# Fitting a minibinder to ribosomal protein uL30

How can a small helical protein cover a surface where hydrophobic side chains lie among serines and charged groups? It has to bury the oily parts without stripping water from polar groups that then find no partner. The target here, large ribosomal subunit protein uL30 from Xanthomonadales, presents such a surface across its helices and the neighbouring strands and loops.

Target sequence: MAKTKATAAKTIRVRLFKSINGCQERHRVSVRALGLRKLNDVRELVDSPSVRGLVNQVSYLVRIEESA

Starting binder, 77 residues long: SPPSPLDRIIEISKKLIEKGMPSAHDVMVMFIAKLMKDPKAYENVDEVADIFEDILAAESPEEVDAGLDEVLKIINQ

The predicted pose of the binder on its target:
Amino acid sequence: MAKTKATAAKTIRVRLFKSINGCQERHRVSVRALGLRKLNDVRELVDSPSVRGLVNQVSYLVRIEESA
Amino acid sequence: SPPSPLDRIIEISKKLIEKGMPSAHDVMVMFIAKLMKDPKAYENVDEVADIFEDILAAESPEEVDAGLDEVLKIINQ
């Protein structure tokens, strides 16, 4: 039942591509709250304004990767 | 500098992801985003953390939904 349509929910794929050492605490908290711990971690998150806003705050560390 | 009071929130966010609770995690992300914009939200960190701990311990979807509604009210005040 949970797999009726693949297009019903939107997610974004985010990657931590730069170390969070030495970052401002607010930015480290944001990255960790997205579920990212170590370099090259990848997480699929719900595509929401709040998630996108948080990713944008740390865009020098985290990239959104689109599904092709 | 002293330890951040945000360690509870980080740990809870990790548990929400690990337990596969994406709706609850989205609300946590909304609260984190508010913390980044509005310093008064720091007054609510412990209250929000307490609610999320109840959400993690919930035995029914109704308890989860009630907790998320409480957090959303805090976010929107």
């Amino acid at each position: 039942m949970a797999k009726t349509k693949a297009t019903a929910a939107k997610t974004i794929r985010v990657r931590l591509f730069k170390s969070i050492n030495g970052c401002q605490e607010r930015h480290r908290v944001s990255v960790r709250a997205l579920g990212l711990r170590k370099l090259n971690d990848v997480r699929e998150l719900v595509d929401s304004p709040s998630v996108r806003g948080l990713v944008n705050q740390v865009s020098y560390l985290v990239r959104i990767e689109e599904s092709a | 500098s002293p330890p951040s009071p945000l360690d509870r929130i980080i740990e809870i966010s990790k548990k929400l992801i690990e337990k596969g609770m994406p709706s609850a995690h989205d609300v946590m992300v909304m609260f984190i985003a508010k913390l980044m914009k509005d310093p008064k939200a720091y007054e609510n960190v412990d209250e929000v953390a307490d609610i999320f701990e109840d959400i993690l311990a919930a035995e029914s979807p109704e308890e989860v939904d009630a907790g998320l509604d409480e957090v959303l009210k805090i976010i929107n005040q």

All structures and outcomes here are computed rather than measured, with each replacement judged by how favorably a model views the predicted interface. Each round alters the parent sequence, meaning the best design up to that point.

## 1. S13L

The binder's S13, in helix 1, rests against target A33 and hydrogen-bonds to its backbone. What does S13L do?

The variant ranks worse and is set aside. The model cannot place it reliably, so its contacts are unknown. Leucine has no hydroxyl for the hydrogen bond and may be too bulky this close to the target's backbone.

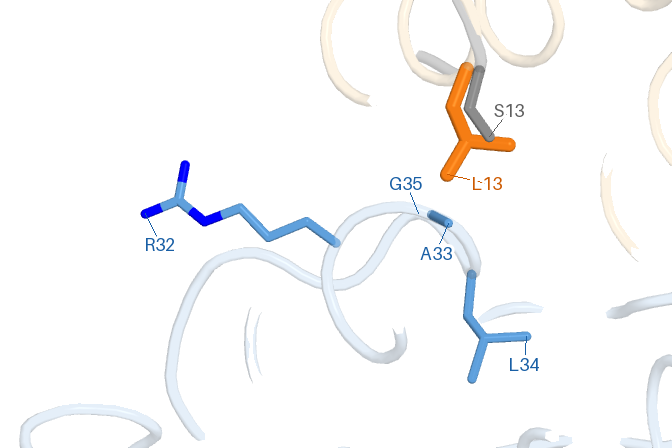
S13L overlaid on the parent's pose near target A33 and L34, with the old side chain gray, the new one orange and target residues blue. In every panel, a dashed line is a polar contact in that particular model; some don't hold up in repeat predictions, and the text doesn't count them.

## 2. M30T

In binder helix 2, M30 lies against target S50. How does the shorter, polar side chain of M30T compare?

Predicted binding is essentially unchanged, and methionine stays. Threonine hydrogen-bonds to target S50, which may roughly repay the lost packing.

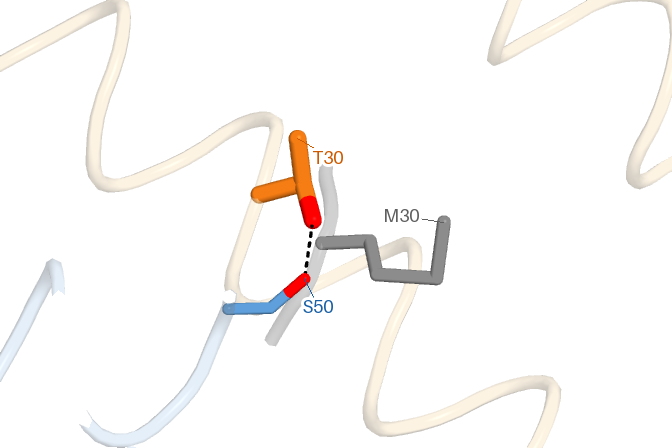
M30T beside target S50.

## 3. S13W/D26V/M36Y

Binder S13 hydrogen-bonds to the backbone of target A33. In the binder's second helix, D26 hydrogen-bonds to target S48 and M36 leans on target R26. What follows from S13W/D26V/M36Y?

This design ranks far worse and is dropped, with no dependable bound arrangement. Losing hydrogen-bonding groups at binder positions 13 and 26 is a plausible cause, but the round cannot apportion blame.

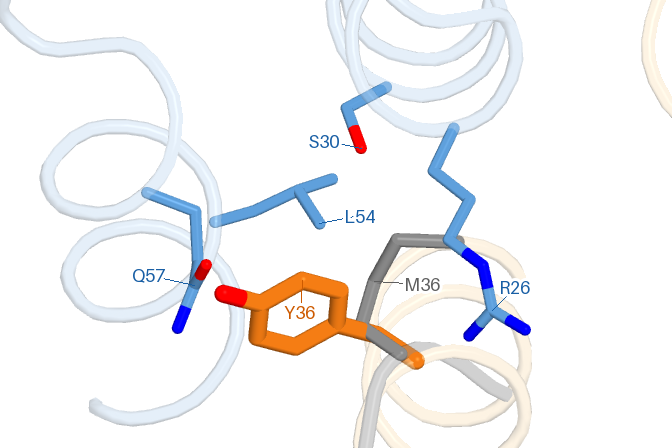
M36Y overlaid on the parent's pose among target R26, S30, L54 and Q57.

## 4. I17F

I17, in binder helix 1, only grazes target A33, L34, G35 and R43. What happens when I17F puts an aromatic ring there?

By the model, the variant is less likely to bind, so isoleucine remains. Its placement is uncertain, though a rigid ring may fit this space poorly.

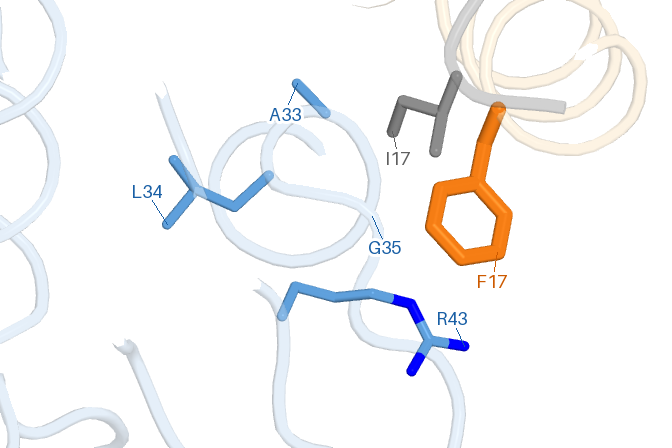
I17F with target A33, L34, G35 and R43.

## 5. I17A

I17A shrinks the same binder side chain, at the fringe of target A33, L34, G35 and R43. How does a methyl group fare?

Predicted binding is reduced, again without a trustworthy pose, and the parent sequence stands. Since both larger and smaller residues lose ground, isoleucine's shape probably matters more than its light contacts suggest.

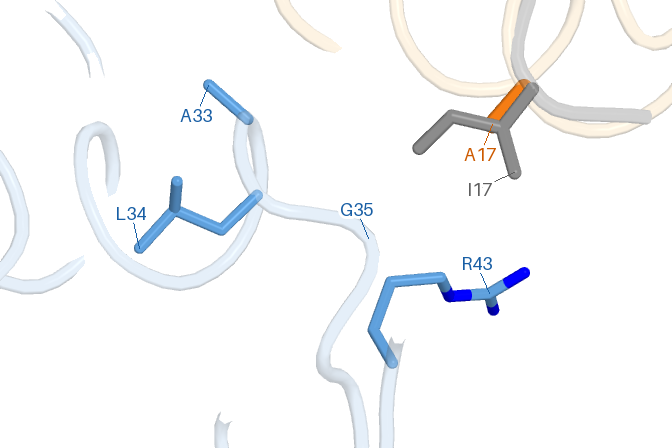
I17A overlaid on the parent's pose near target A33, L34, G35 and R43.

## 6. I10A

Binder I10, in helix 1, presses against target V29 and R32. What comes of trimming it with I10A?

The design ranks far better and becomes the parent sequence. Alanine still touches target R32, though no longer V29. Elsewhere, binder D7 gains a salt bridge to target R32, and binder I17 settles against target L34 and L45. The bulk at position 10 probably kept the rest of the helix from seating closely.

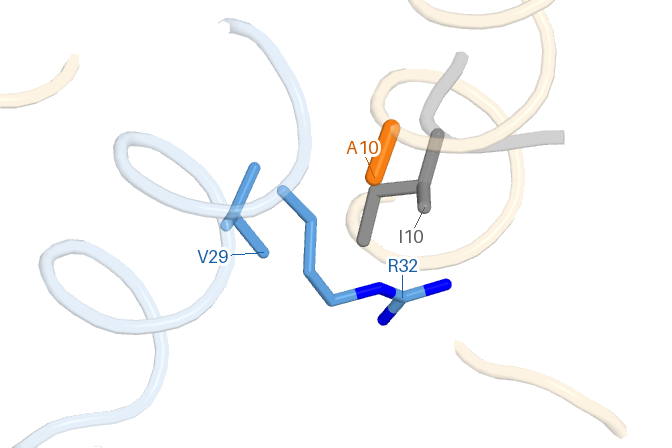
I10A facing target V29 and R32.

## 7. S13Y

Binder S13 still sits against target A33, hydrogen-bonded to its backbone. S13Y offers a hydroxyl on an aromatic ring. What is the effect?

Predicted binding is greatly reduced, and serine is retained. No reliable pose emerges. Tyrosine holds its hydroxyl much farther out, so it probably cannot reproduce serine's bond and, like leucine, may crowd the target.

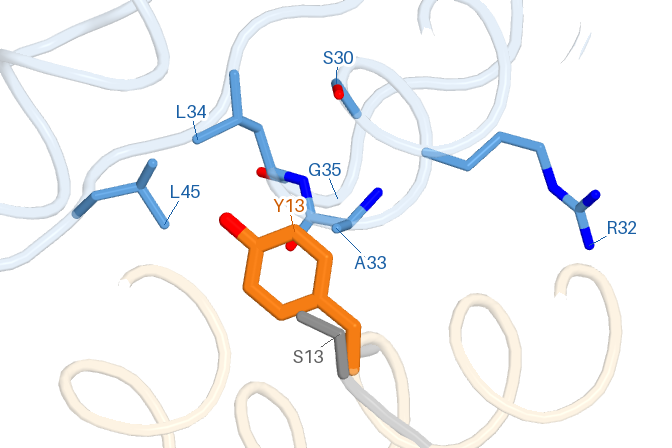
S13Y overlaid on the parent's pose near target R32, A33, L34 and L45.

## 8. L6V/A10S/E11L

Along binder helix 1, L6 contacts target E25 and V29, A10 meets target R32, and E11 just brushes that arginine. Where does L6V/A10S/E11L rank?

It ranks far worse, and none of it is kept. The model finds no convincing placement. Valine's shorter reach or serine's polarity in a tight space could be responsible, but the replacements are not tested separately.

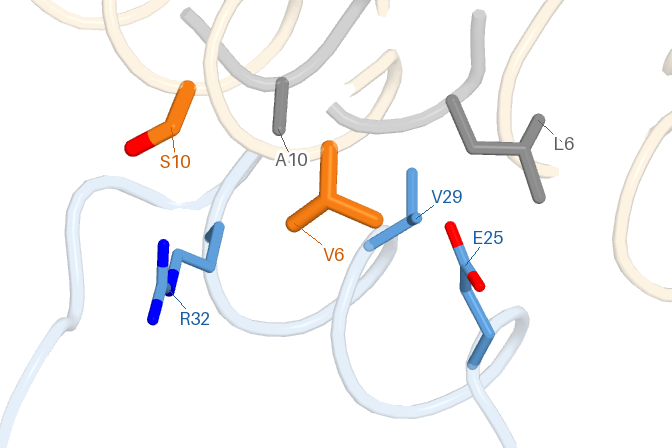
L6V and A10S with target E25, V29 and R32.

## 9. K14E

K14, in binder helix 1, has no consistent contact with the target. What does reversing its charge with K14E do?

Predicted binding is improved, and the replacement is carried forward. Glutamate forms salt bridges with target R32 and R37, whose positive charge likely suited lysine poorly. Binder A10 also gains contact with target V29, and binder I17 with target R43, while binder P22 leaves target V46.

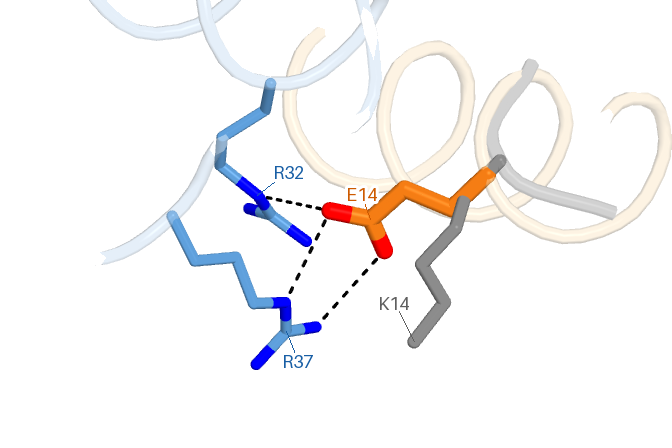
K14E with target R32 and R37.

## 10. E11R

Binder E11, a helical turn away, makes only glancing contact with target R32. How does the charge reversal E11R turn out?

The variant ranks about the same, so glutamate stays. Arginine also just skims target R32, and binder D7 no longer lies close to the like-charged target E25. Position 11 seems too peripheral for its charge to matter much.

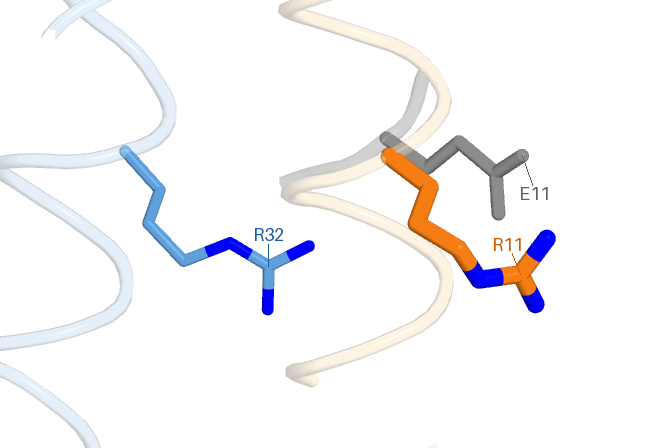
E11R near target R32.

## 11. D26K

In binder helix 2, D26 hydrogen-bonds to S48 in a target loop. What is the result of D26K?

The model rates it less likely to bind, and it is discarded. Lysine lies against target S48 without the hydrogen bond, and binder I17 loses touch with target R43. Aspartate can accept a bond from serine and lysine's side chain cannot, which may explain the decline.

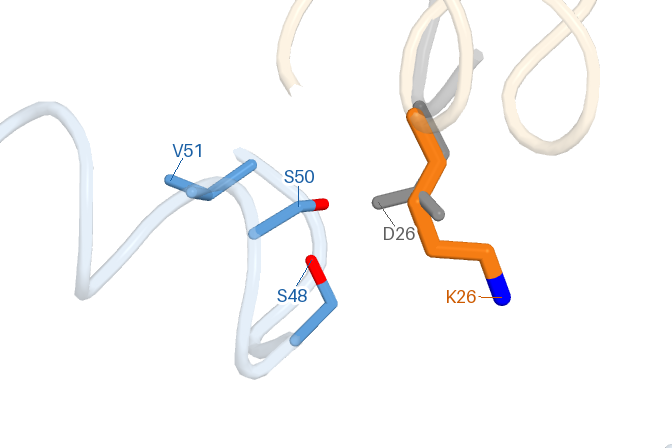
D26K near target S48, S50 and V51.

## 12. M36Y

Binder M36 now contacts target R26, H27 and Q57. What does M36Y do alone?

Predicted binding holds about steady, and the parent sequence is kept. Tyrosine preserves those contacts and both touches and hydrogen-bonds to target S30, while binder I32 loses its contact with that serine. The gain and loss may cancel.

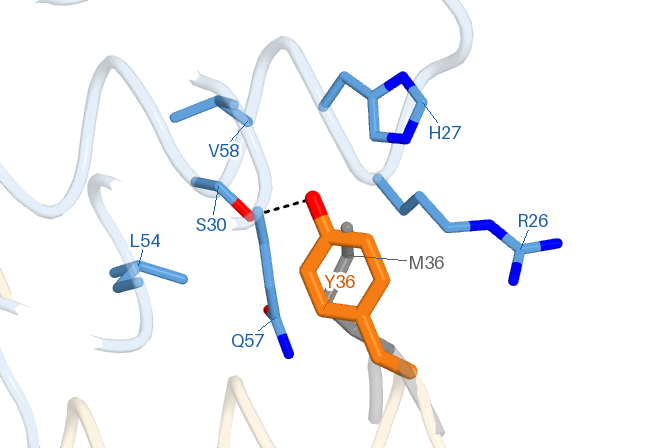
M36Y among target R26, H27, S30 and Q57.

## 13. M36E

M36E puts a negative charge where the binder's methionine meets target R26, H27 and Q57. How does it compare?

It ranks roughly level and is not adopted. Glutamate touches target R26 and Q57 and forms a salt bridge with the arginine. Binder P22 regains target V46, but binder V29 and I32 part from target V51 and L54, respectively. Lost hydrophobic contact may offset the charge pairing.

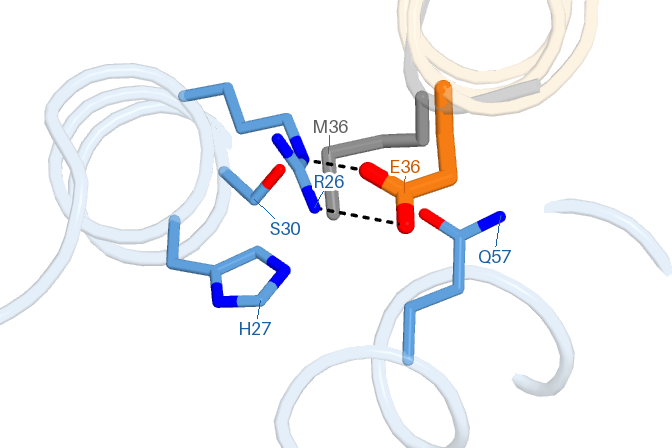
M36E with target R26, H27, S30 and Q57.

## 14. D26R

Binder D26 remains hydrogen-bonded to target S48. What happens with D26R, which supplies a hydrogen-bond donor?

Predicted binding is reduced, so aspartate stays. Like lysine, arginine rests on target S48 without bonding to it. The position appears to prefer a short acceptor, and positive charge may be unwelcome on this arginine-rich face.

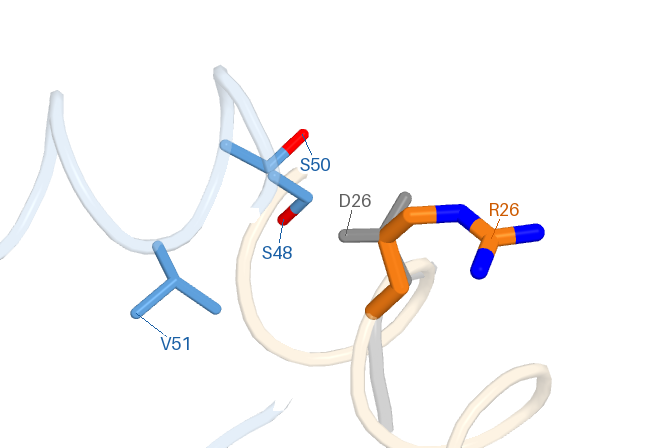
D26R near target S48, S50 and V51.

## 15. A33L

The binder's own A33, in helix 2, scarcely reaches target Q57. What does enlarging it with A33L do?

By the model, this design is more likely to bind, and it becomes the parent sequence. Leucine lies across target G53 and L54. Glycine's lack of a side chain leaves a hollow on a helix, which leucine probably fills.

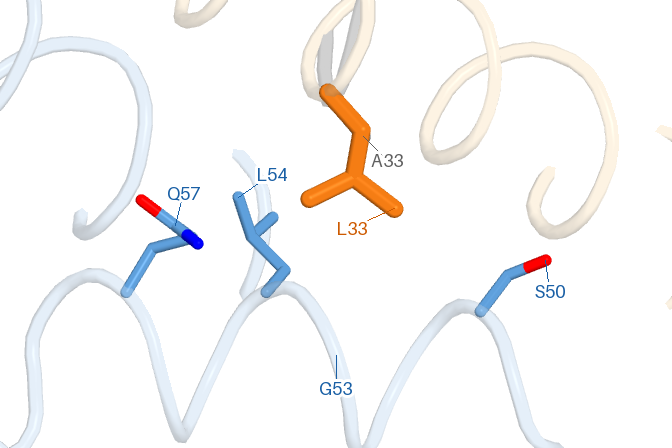
Binder A33L with target S50, G53, L54 and Q57.

## 16. Y42F

Y42, in binder helix 3, lightly brushes target R26. What follows when Y42F removes its hydroxyl?

Predicted binding is effectively unchanged, and tyrosine remains. Phenylalanine makes no lasting contact with the target, suggesting that the hydroxyl contributes little.

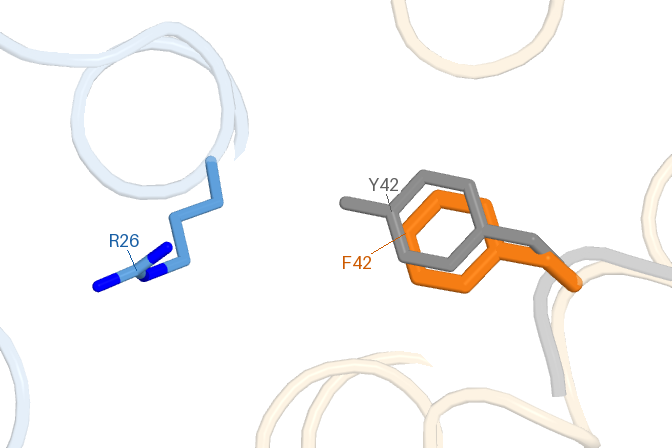
Y42F near target R26.

## 17. P22V/I32V/M36L

Along binder helix 2, P22 touches target V46, I32 touches target L54, and M36 meets target H27 and Q57. How does P22V/I32V/M36L fare?

The combination ranks better and is carried forward. Binder V22 keeps the contact with target V46, binder V32 meets target S30 as well as L54, and binder L36 rests on target R26 and Q57. The helix may sit more snugly, but no single replacement can take the credit.

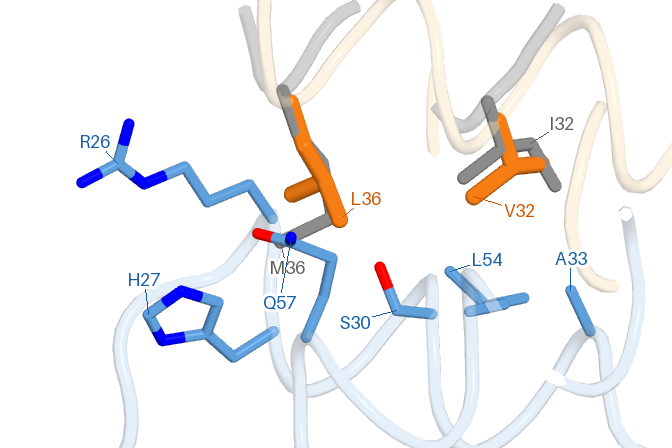
I32V and M36L among target R26, H27, S30, L54 and Q57.

## 18. V29L

Binder V29, in helix 2, nestles against target S50 and L54. What does the extra carbon of V29L do?

The variant is about as likely to bind, by the model, and valine stays. Leucine contacts target A33 and L54, while target S50 loses contact with both it and binder L33. The packing seems to shift without a net gain.

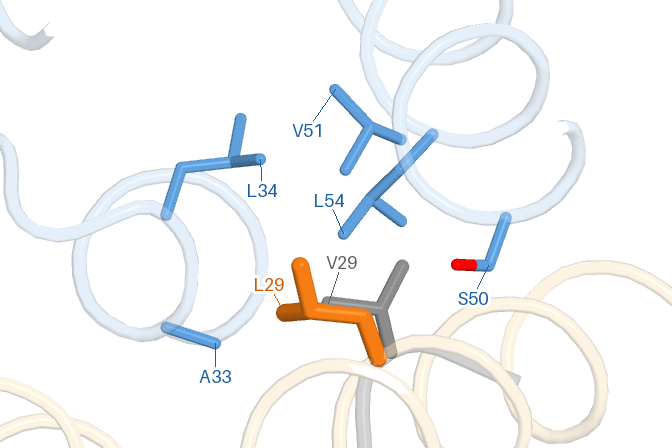
Binder V29L among target A33, L34, S50, V51 and L54.

## 19. V29N

V29N places an amide where the same binder valine meets target S50 and L54. What is the outcome?

It ranks worse, leaving the parent sequence in place. Asparagine keeps both contacts and hydrogen-bonds to target S50. Binder I9 gains contact with target V29, and a backbone hydrogen bond links binder L36 to target R26, but binder I17 and L33 lose target R43 and S50, respectively. Burying a polar amide beside a leucine probably costs more than the new bonds return.

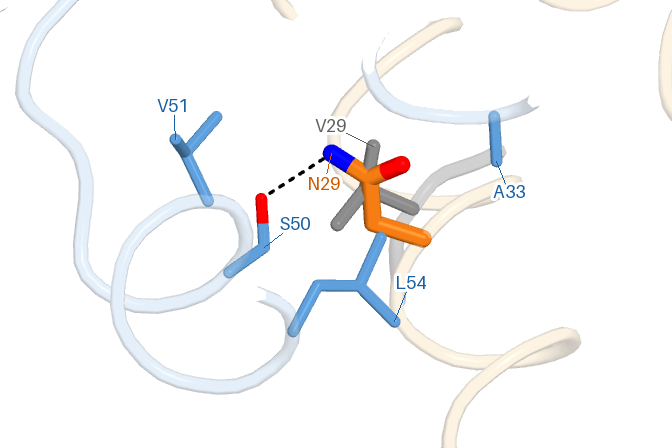
Binder V29N among target A33, S50, V51 and L54.

## What this target wants from a binder

The best design carries I10A/K14E/P22V/I32V/A33L/M36L. It ranks far better than the start, and its interface is predicted with confidence.

Final sequence: SPPSPLDRIAEISEKLIEKGMVSAHDVMVMFVLKLLKDPKAYENVDEVADIFEDILAAESPEEVDAGLDEVLKIINQ

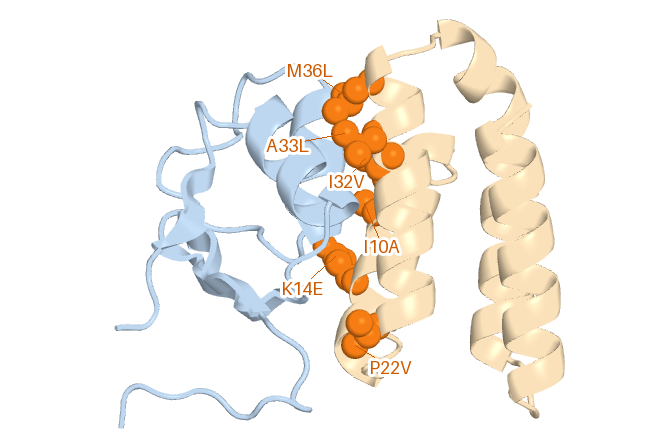
The final complex, with the target pale blue, the binder pale orange and side chains that differ from the start as orange spheres.

On binder helix 1, the predictions favor small residues at the closest approach: alanine at 10 against target R32, and serine at 13 bonded to the backbone of target A33. They favor glutamate at 14, which pairs with target R32 and R37, while binder D7 also engages target R32. At binder position 17, isoleucine outranks both phenylalanine and alanine.

On binder helix 2, they favor aspartate at 26 for target S48, beside the untested binder H25, which bonds to the backbone of target A33. Aliphatic side chains at binder positions 29, 32 and 33 cover target L54, with leucine at 33 reaching over target G53. Binder positions 11, 30, 36 and 42 tolerate the single replacements tried.

The predictions argue against bulk at binder positions 10 and 13, positive charge at 14 and 26, and a polar amide at 29. An added hydrogen bond or salt bridge does not guarantee better predicted binding, particularly when nearby packing is lost.